Target, a Cupin 2 conserved barrel domain-containing protein from Kushneria phyllosphaerae: MTPKEKVACQRHVSRETSLMLKRWHHVPASSMNGTGRFGTKGHYGGSHNKTRVRLMHVTRLYSGEDGESHFEDLQIEVGGDAEIGKLSVRIPTTGLVFRETAADYNYGWHNAPQRQYILMLDGSVDITVGSGETRRLNTGDILLCEDTTGRGHVSRAVEGKPRRSVFVTLE

Starting design, a 72-residue minibinder: EYLTKEEYSRLGSKKFGEMTREELREYFSKQLDNPENQSEEIQELKKELKEADKDSKEFVDILEYVVLLMMD

Here is the predicted structure of the unmutated complex.
């Protein structure tokens, strides 16, 4: 399949969803409710009066001043007093894209085209950054992909298998 | 002249609606000029992007494909 054929095959998905998008509202990613450490490197810790904080792990990929992508481990707090469940703070988004990535995807080094969460629904991916560090994201893992400048990263299939994911785009 | 809202929504970012079609050609051509990412498929894609009529449907289809490559 030529690149033109691949593009034609894939663009069927987006048009009606784009036309139905709700009115866009920009809210800075630094809008705070809680710790104030969202999206930064460092210890995620504060002296809050709550004794049981539930955490959901997110791997962050970001551009460093050295021109290389780096990994950071984030913990998203989920809380609240409801017995039926716990919530994080609301994170504003700009859109949602469903994707299947073929096992033979082999684009090479690249930046993220925009800030986005990638939610792994099926399969796995190995992501490598310039230092050679590689992180595997498995089904159920979440990546916050923010390396929009610099050398970027490389994504490769695991065990020669395709993967399915949802991309949640940010400002 | 600029992409329509429907067209830049396919690319996943409002920023592409703020660029002219020729600015988009230049931007995405530069993304494809990565010296650490050189394959026959990429070279063909670069040529197709350079030669595409900026007002054609093919032009937008090519931009969308480059975004698809970069998303993962």
């Amino acid at each position: 399949m030529t690149p033109k054929e691949k593009v034609a095959c894939q663009r069927h998905v987006s048009r009606e969803t784009s036309l139905m998008l709700k009115r866009w509202h920009h809210v800075p990613a630094s809008s705070m409710n809680g710790t104030g450490r969202f999206g930064t490197k460092g210890h995620y810790g504060g002296s809050h009066n709550k004794t049981r904080v539930r955490l959901m792990h997110v791997t962050r990929l970001y551009s460093g001043e050295d021109g290389e992508s780096h990994f950071e481990d984030l913990q998203i707090e989920v809380g609240g007093d409801a017995e039926i469940g716990k919530l994080s703070v609301r994170i504003p988004t700009t859109g949602l894209v469903f994707r299947e990535t073929a096992a033979d995807y082999n684009y090479g080094w690249h930046n993220a085209p925009q800030r986005q969460y990638i939610l792994m629904l099926d399969g796995s991916v190995d992501i490598t950054v310039g230092s050679g560090e590689t992180r595997r994201l498995n089904t159920g893992d979440i990546l916050l992909c923010e390396d929009t400048t610099g050398r970027g990263h490389v994504s490769r299939a695991v065990e020669g298998k395709p993967r399915r994911s949802v991309f949640v785009t940010l400002e | 002249e600029y992409l329509t809202k429907e067209e830049y929504s396919r690319l996943g970012s409002k920023k592409f609606g703020e660029m002219t079609r020729e600015e988009l050609r230049e931007y995405f051509s530069k993304q494809l000029d990565n010296p650490e990412n050189q394959s026959e498929e990429i070279q063909e894609l670069k040529k197709e992007l350079k030669e595409a009529d900026k007002d054609s449907k093919e032009f937008v289809d090519i931009l969308e494909y480059v975004v698809l490559l970069m998303m993962d």

The starting binder met two adjoining parts of the target. Its C-terminal residues, Leu68 to Asp72, reached strands bearing target Val97, Arg99, Thr101, Gln116, Ser155, Arg163 and Phe167. Binder Asn34, Glu36, Asn37 and Ile42 lay along the target loop running from Tyr105 to Gln114. All structures were models, and every gain, loss or preservation of binding was computed rather than measured. Each design was compared with the reference, the best design up to that point.

## Design 1

Binder serine 13 to arginine was combined with glutamate 48 to arginine. Ser13, in a loop, had grazed target Gln114, while Glu48, in helix 4, had no lasting contact. Predicted affinity was essentially unchanged, and the starting design remained the reference. Arg13 packed against target Gln114 and hydrogen-bonded to the backbone of target Pro113, and Arg48 stayed free. The added contacts brought no evident benefit.

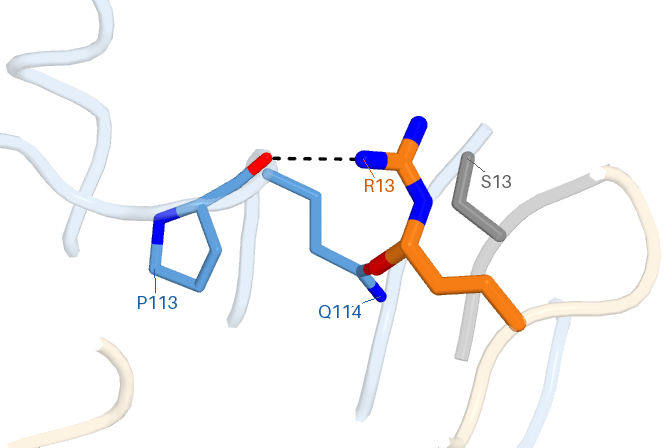
Serine 13 to arginine beside target Pro113 and Gln114, with the old side chain gray, the new one orange and target residues blue. Each close-up shows one of several predicted models, with close polar atoms joined by dashes; the description keeps to bonds found in a majority of the models.

## Design 2

The substitutions were glutamate 6 to tyrosine in binder helix 1 and lysine 57 to arginine in helix 5. Neither original residue consistently touched the target. The pair was predicted to be tolerated, without displacing the reference. Although the pose shifted, neither new side chain found a partner, which probably explained the indifference.

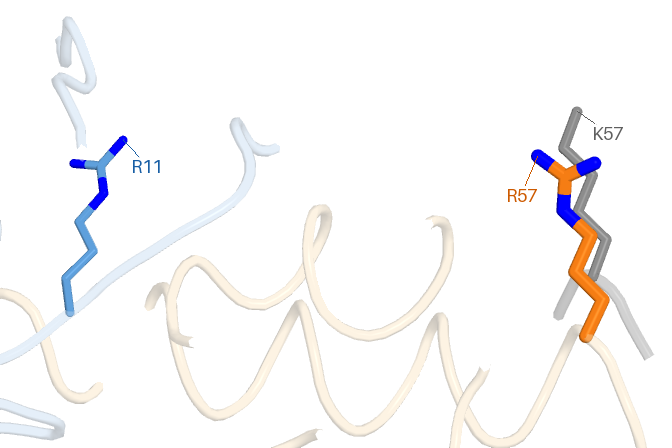
Lysine 57 to arginine, shown with target Arg11.

## Design 3

Phenylalanine 16 to tyrosine, in binder helix 2, accompanied lysine 57 to glutamate. Both sites had lacked steady target contacts. Computed binding held level, so neither change was kept. Tyr16 brushed target Pro113, and the reversed charge let Glu57 form a salt bridge with target Arg11. Meanwhile, binder Asp72 lost its backbone hydrogen bond to target His153. Gains and losses may have cancelled, or all may have mattered little.

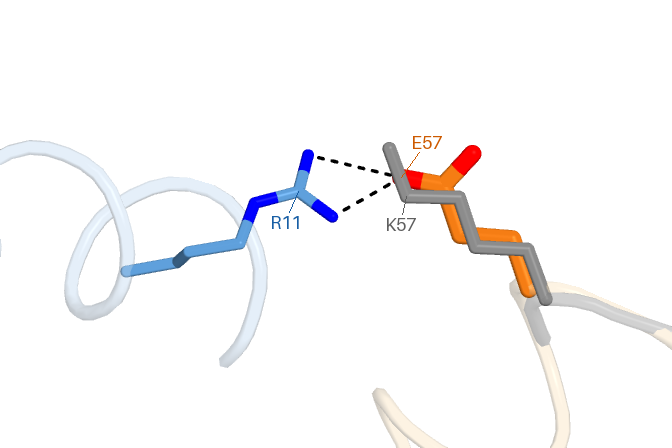
Lysine 57 to glutamate, shown with target Arg11.

## Design 4

Binder glutamate 6, which had no regular partner on the target, was changed alone to phenylalanine. This design scored alongside the reference and was set aside. Like tyrosine before it, Phe6 made no sustained contact, suggesting that a ring here had nothing to bury itself against.

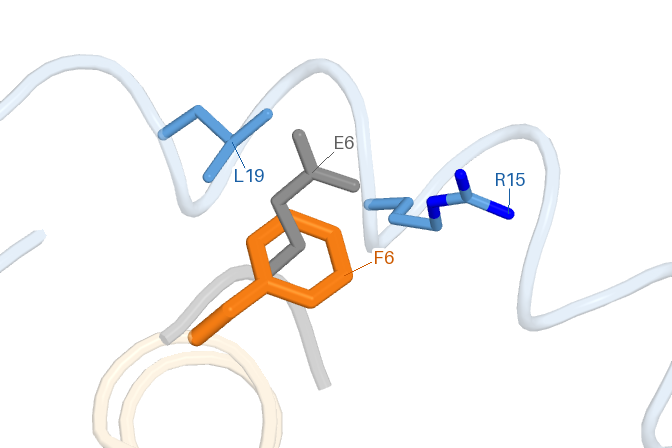
Glutamate 6 to phenylalanine, shown with target Arg15 and Leu19.

## Design 5

Serine 13 to lysine was paired with glutamate 36 to leucine. Binder Ser13 had only skimmed target Gln114, whereas Glu36, in a binder loop, had packed against target Trp109 and formed a salt bridge with target Arg151. Predicted affinity was far lower, and the pair was dropped. No reliable pose emerged from which to read contacts. Since position 13 had accepted a positive charge in design 1, the loss of Glu36 was the likelier cause.

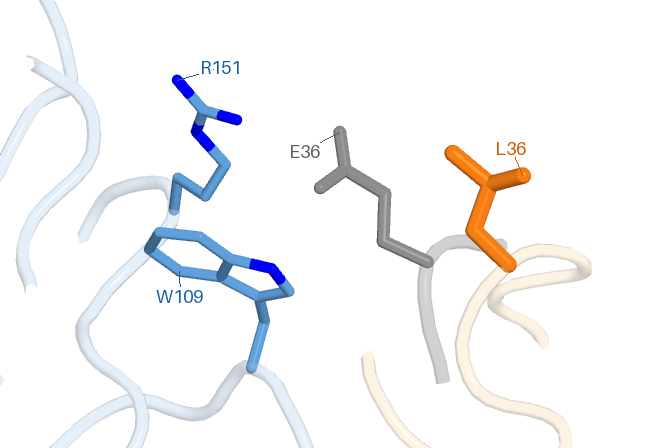
Glutamate 36 to leucine near target Trp109 and Arg151, with the variant overlaid on the earlier pose.

## Design 6

Next came asparagine 34 to valine and aspartate 72 to glutamine. Asn34, in binder helix 3, had hydrogen-bonded to the backbone of target Trp109. The terminal Asp72 had packed against target Arg99 and Tyr105, hydrogen-bonded to target Thr101, His153 and Ser155, and formed a salt bridge with target Arg163.

The design scored far below the reference and was discarded. Its placement on the target was uncertain. Glutamine is longer than aspartate and uncharged, so it may have disrupted that polar network, but valine also removed a hydrogen-bonding side chain, and the effects could not be separated.

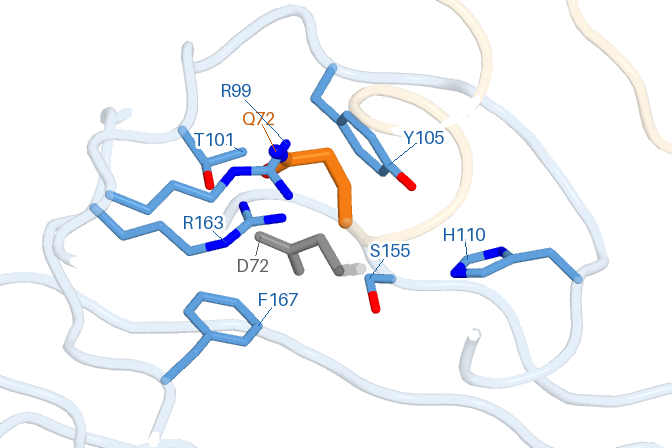
Aspartate 72 to glutamine, overlaid on the earlier pose, among target residues including Arg99, Thr101, Ser155 and Arg163.

## Design 7

Arginine 10 to asparagine altered a residue of binder helix 1 with no stable target contact. The substitution was predicted to be tolerated, and the reference stood. Asn10 also stayed unengaged. The pose moved and the backbone of binder Gly12 gained a hydrogen bond to target Gln114, apparently too little to matter alone.

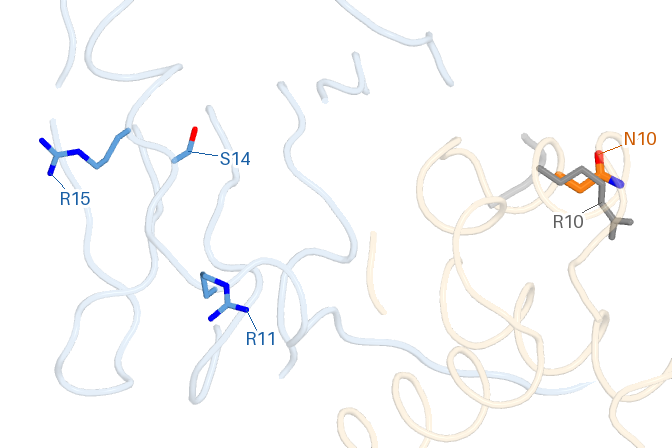
Arginine 10 to asparagine, shown with target Arg11, Ser14 and Arg15.

## Design 8

Glutamate 36 to arginine was joined by methionine 71 to phenylalanine. Binder Glu36 had contacted target Trp109 and Arg151. Met71, in binder helix 5, had rested on target Val97 and Phe167, its backbone hydrogen-bonded to target Gln116. Computed binding went down sharply, and neither substitution was retained. The complex could not be modelled with confidence. Position 36 may again have needed its glutamate, or a rigid ring may have fitted poorly where flexible methionine had sat.

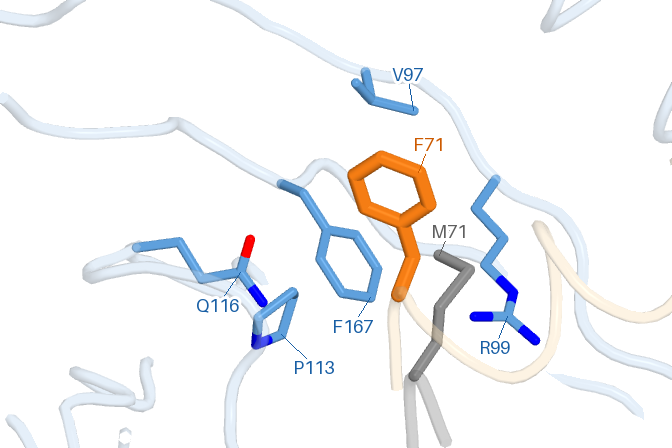
Methionine 71 to phenylalanine, shown with target Val97, Arg99, Pro113, Gln116 and Phe167.

## Design 9

This design carried proline 35 to isoleucine and leucine 68 to tyrosine. Pro35, in a binder loop, had made no persistent contact. Leu68, in helix 5, had packed against target Arg99 and hydrogen-bonded to it through its own backbone. The design was expected to be a much stronger binder and became the reference.

In a shifted pose, Ile35 packed against target Tyr107, while Tyr68 kept the backbone bond and reached target Ser14. Binder Gly12 gained backbone hydrogen bonds to target Thr94 and Gln114, and binder Asn34 bonded to target Asn111. Binder Glu36 lost its salt bridge to target Arg151, and binder Asn37 its packing on target Gly108. Covering an aromatic ring with isoleucine plausibly helped, as might freeing the loop from proline, but neither substitution was tested alone.

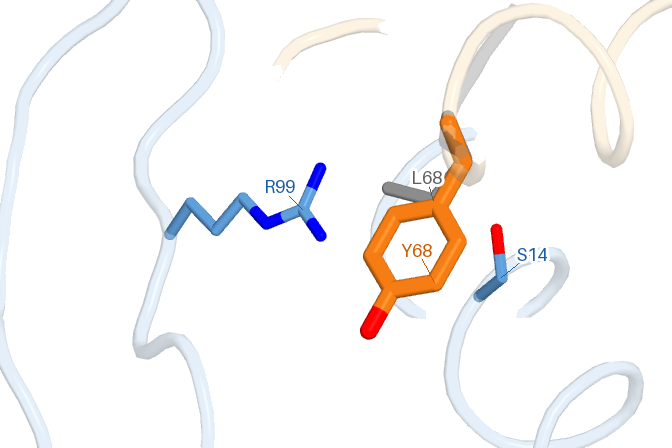
Leucine 68 to tyrosine near target Ser14 and Arg99, with the old binder overlaid on the new pose.

## Design 10

Glutamate 7 to glutamine, in binder helix 1, came with glutamine 31 to methionine, in helix 3. Glu7 had been uninvolved, and Gln31 had lightly touched target Asn111 and Thr148. Predicted affinity was higher, and both were carried into the new reference.

Gln7 remained free, but Met31 packed against target Asn111, Pro113 and Thr148. The pose adjusted, with the backbones of binder Leu11 and Ser13 replacing Gly12 in bonding to target Gln114. Binder Glu36 lost a hydrogen bond to target Trp109, and binder Tyr65 left target Gln10. Methionine's nonpolar chain against the proline ring seemed the likelier source of the gain, though it was not isolated.

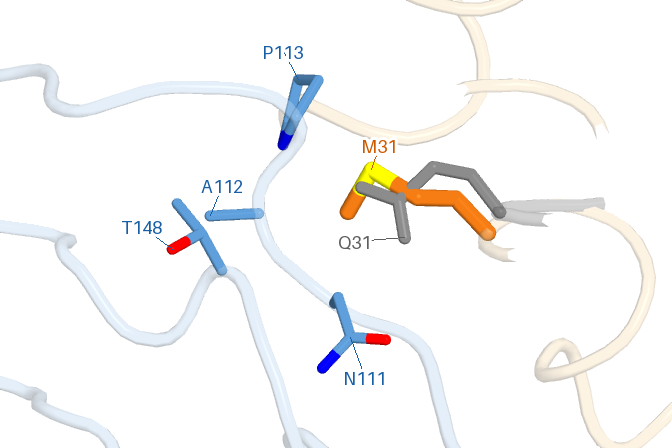
Glutamine 31 to methionine beside target Asn111, Ala112, Pro113 and Thr148.

## Design 11

Lysine 14 to serine was combined with isoleucine 35 to lysine. Lys14, in binder helix 2, had packed against target Thr94 and Glu171, forming a salt bridge with the latter. Binder Ile35 had covered target Tyr107. The combination was predicted to be severely damaging and was abandoned.

Ser14 hydrogen-bonded to the backbone of target Thr94, and Lys35 to the backbones of target Tyr107 and Trp109. The pose shifted, and binder residues 11 to 13 rearranged their hydrogen bonds. These polar contacts apparently could not replace the salt bridge, the hydrophobic packing, or both.

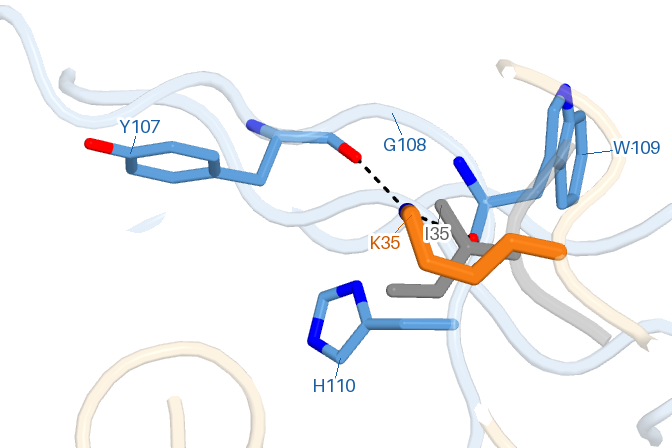
Isoleucine 35 to lysine along target Tyr107 to His110, with the old binder overlaid on the new pose.

## Design 12

The changes were asparagine 34 to leucine and glutamate 36 to proline. In the reference, binder Asn34 hydrogen-bonded to target Asn111 and the backbone of target Gly150. Binder Glu36 packed against target Gly108 and Trp109 and bonded to the latter's backbone, partly through its own. The design scored far below the reference, which was kept. No trustworthy pose was obtained. Proline lacks a backbone NH and leucine a polar side chain, so either could have loosened the hold on this loop.

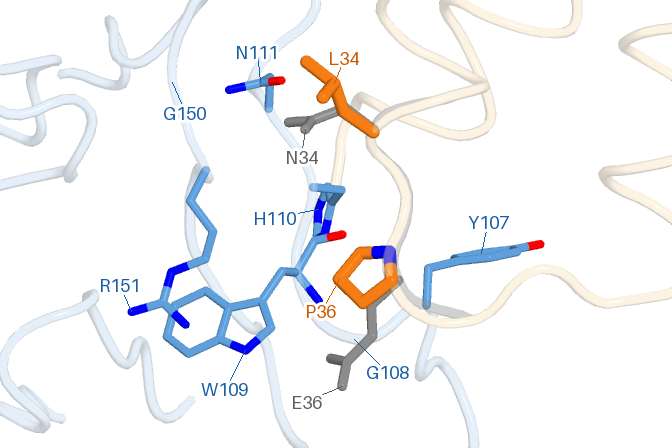
Glutamate 36 to proline and asparagine 34 to leucine, overlaid on the earlier pose, near target Tyr107 to Asn111, Gly150 and Arg151.

## Design 13

Asparagine 34 to tyrosine went with methionine 71 to isoleucine. Binder Asn34 had bonded to target Asn111 and Gly150, while binder Met71 had packed against target Pro113 and Phe167 and bonded through its backbone to target Gln116. A much weaker binder was expected, and the reference was unchanged.

In an altered pose, Tyr34 lay against target Gly150 without the former hydrogen bonds. Ile71 kept target Gln116 and Phe167 but traded Pro113 for Val97 and Arg99, and binder Met31 lost target Asn111. Tyrosine's bulk or isoleucine's branching may have unseated the binder.

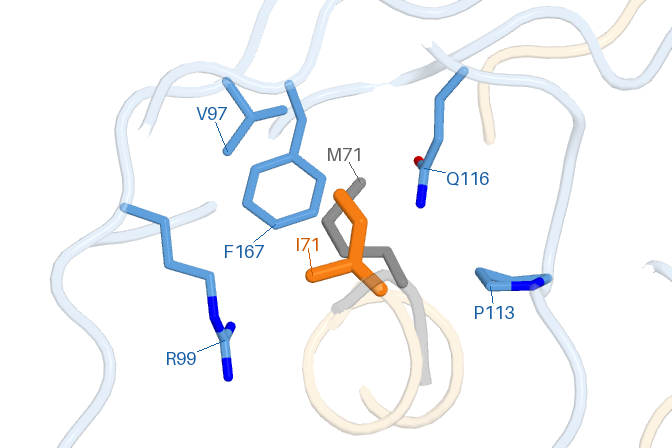
Methionine 71 to isoleucine among target Val97, Arg99, Pro113, Gln116 and Phe167, with the old binder overlaid on the new pose.

## Design 14

Binder asparagine 34 to histidine was tested alone, again replacing the partner of target Asn111 and Gly150. Computed binding went up, and this became the reference. His34 only grazed target Trp109 and Asn111. Binder Met31 lost its packing on target Asn111, and binder Asp72 a salt bridge with target Arg99. The contacts did not explain the gain, but it suggested that asparagine's hydrogen bonds were dispensable and that the earlier losses had other causes.

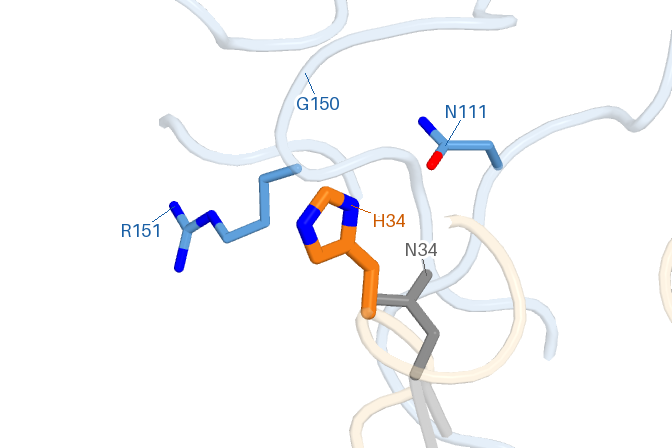
Asparagine 34 to histidine near target Asn111, Gly150 and Arg151.

## Design 15

Binder glutamate 36 to threonine replaced the residue lying against target Gly108 and Trp109 and hydrogen-bonded to the latter's backbone. Predicted affinity was much lower, so glutamate was retained.

Thr36 preserved the contacts with target Trp109 but not Gly108. The pose shifted and binder His34 gained a hydrogen bond to the backbone of target Arg151. However, binder Ser13 and Phe16 stopped packing on target Gln114, and binder Tyr27 lost its bond to the backbone of target Pro113. Glutamate therefore seemed to help position the whole binder, consistent with the losses in every design that replaced it.

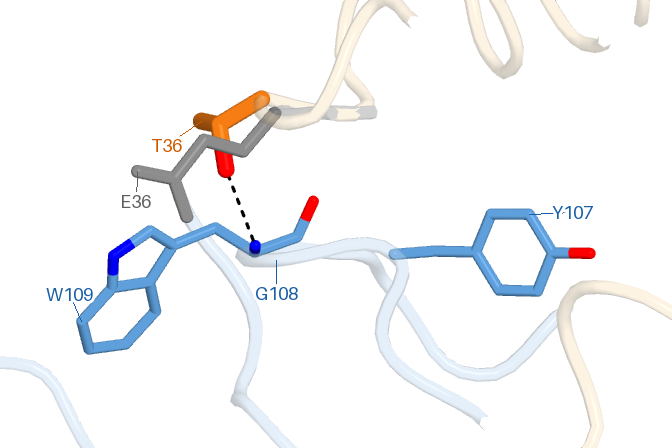
Glutamate 36 to threonine beside target Tyr107, Gly108 and Trp109.

## What the target wanted

The best design overall was design 14: EYLTKEQYSRLGSKKFGEMTREELREYFSKMLDHIENQSEEIQELKKELKEADKDSKEFVDILEYVVYLMMD

It carried Gln7, Met31, His34, Ile35 and Tyr68, scored far above the start, and had a confidently modelled interface.

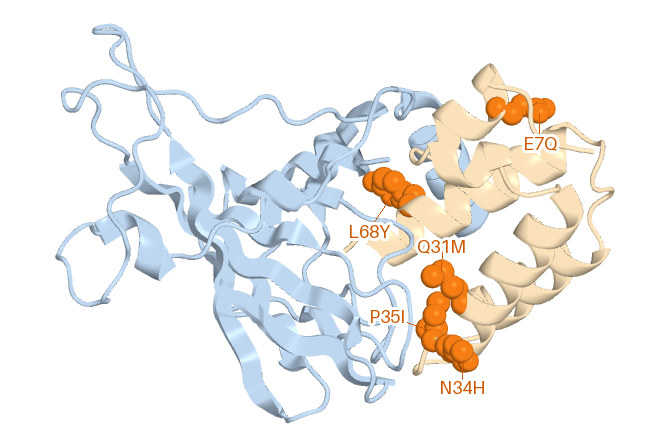
The final complex, with the target pale blue, the binder pale orange and side chains differing from the start as orange spheres.

Along the target loop, the predictions favored nonpolar packing, with binder Ile35, Ile42 and Leu69 on target Tyr107 and binder Met31 and Met70 on target Pro113. They favored glutamate at binder position 36, against target Gly108 and Trp109, and histidine at 34.

At the binder's C-terminus, the favored design placed Tyr68 on target Arg99, flexible Met71 on target Phe167, and short, acidic Asp72 between target Thr101 and Arg163. At the other edge, the backbone of binder residues 11 to 13 bonded to target Thr94 and Gln114, and binder Lys14 paired with target Glu171.

The predictions argued most directly against replacing binder Glu36. Replacing Lys14, Ile35, Met71 or Asp72, or putting valine, leucine or tyrosine at 34, also looked risky, though only on evidence from paired substitutions. The changes tried at binder positions 6, 10, 13, 16, 48 and 57 offered no predicted advantage, even when they added a hydrogen bond or salt bridge.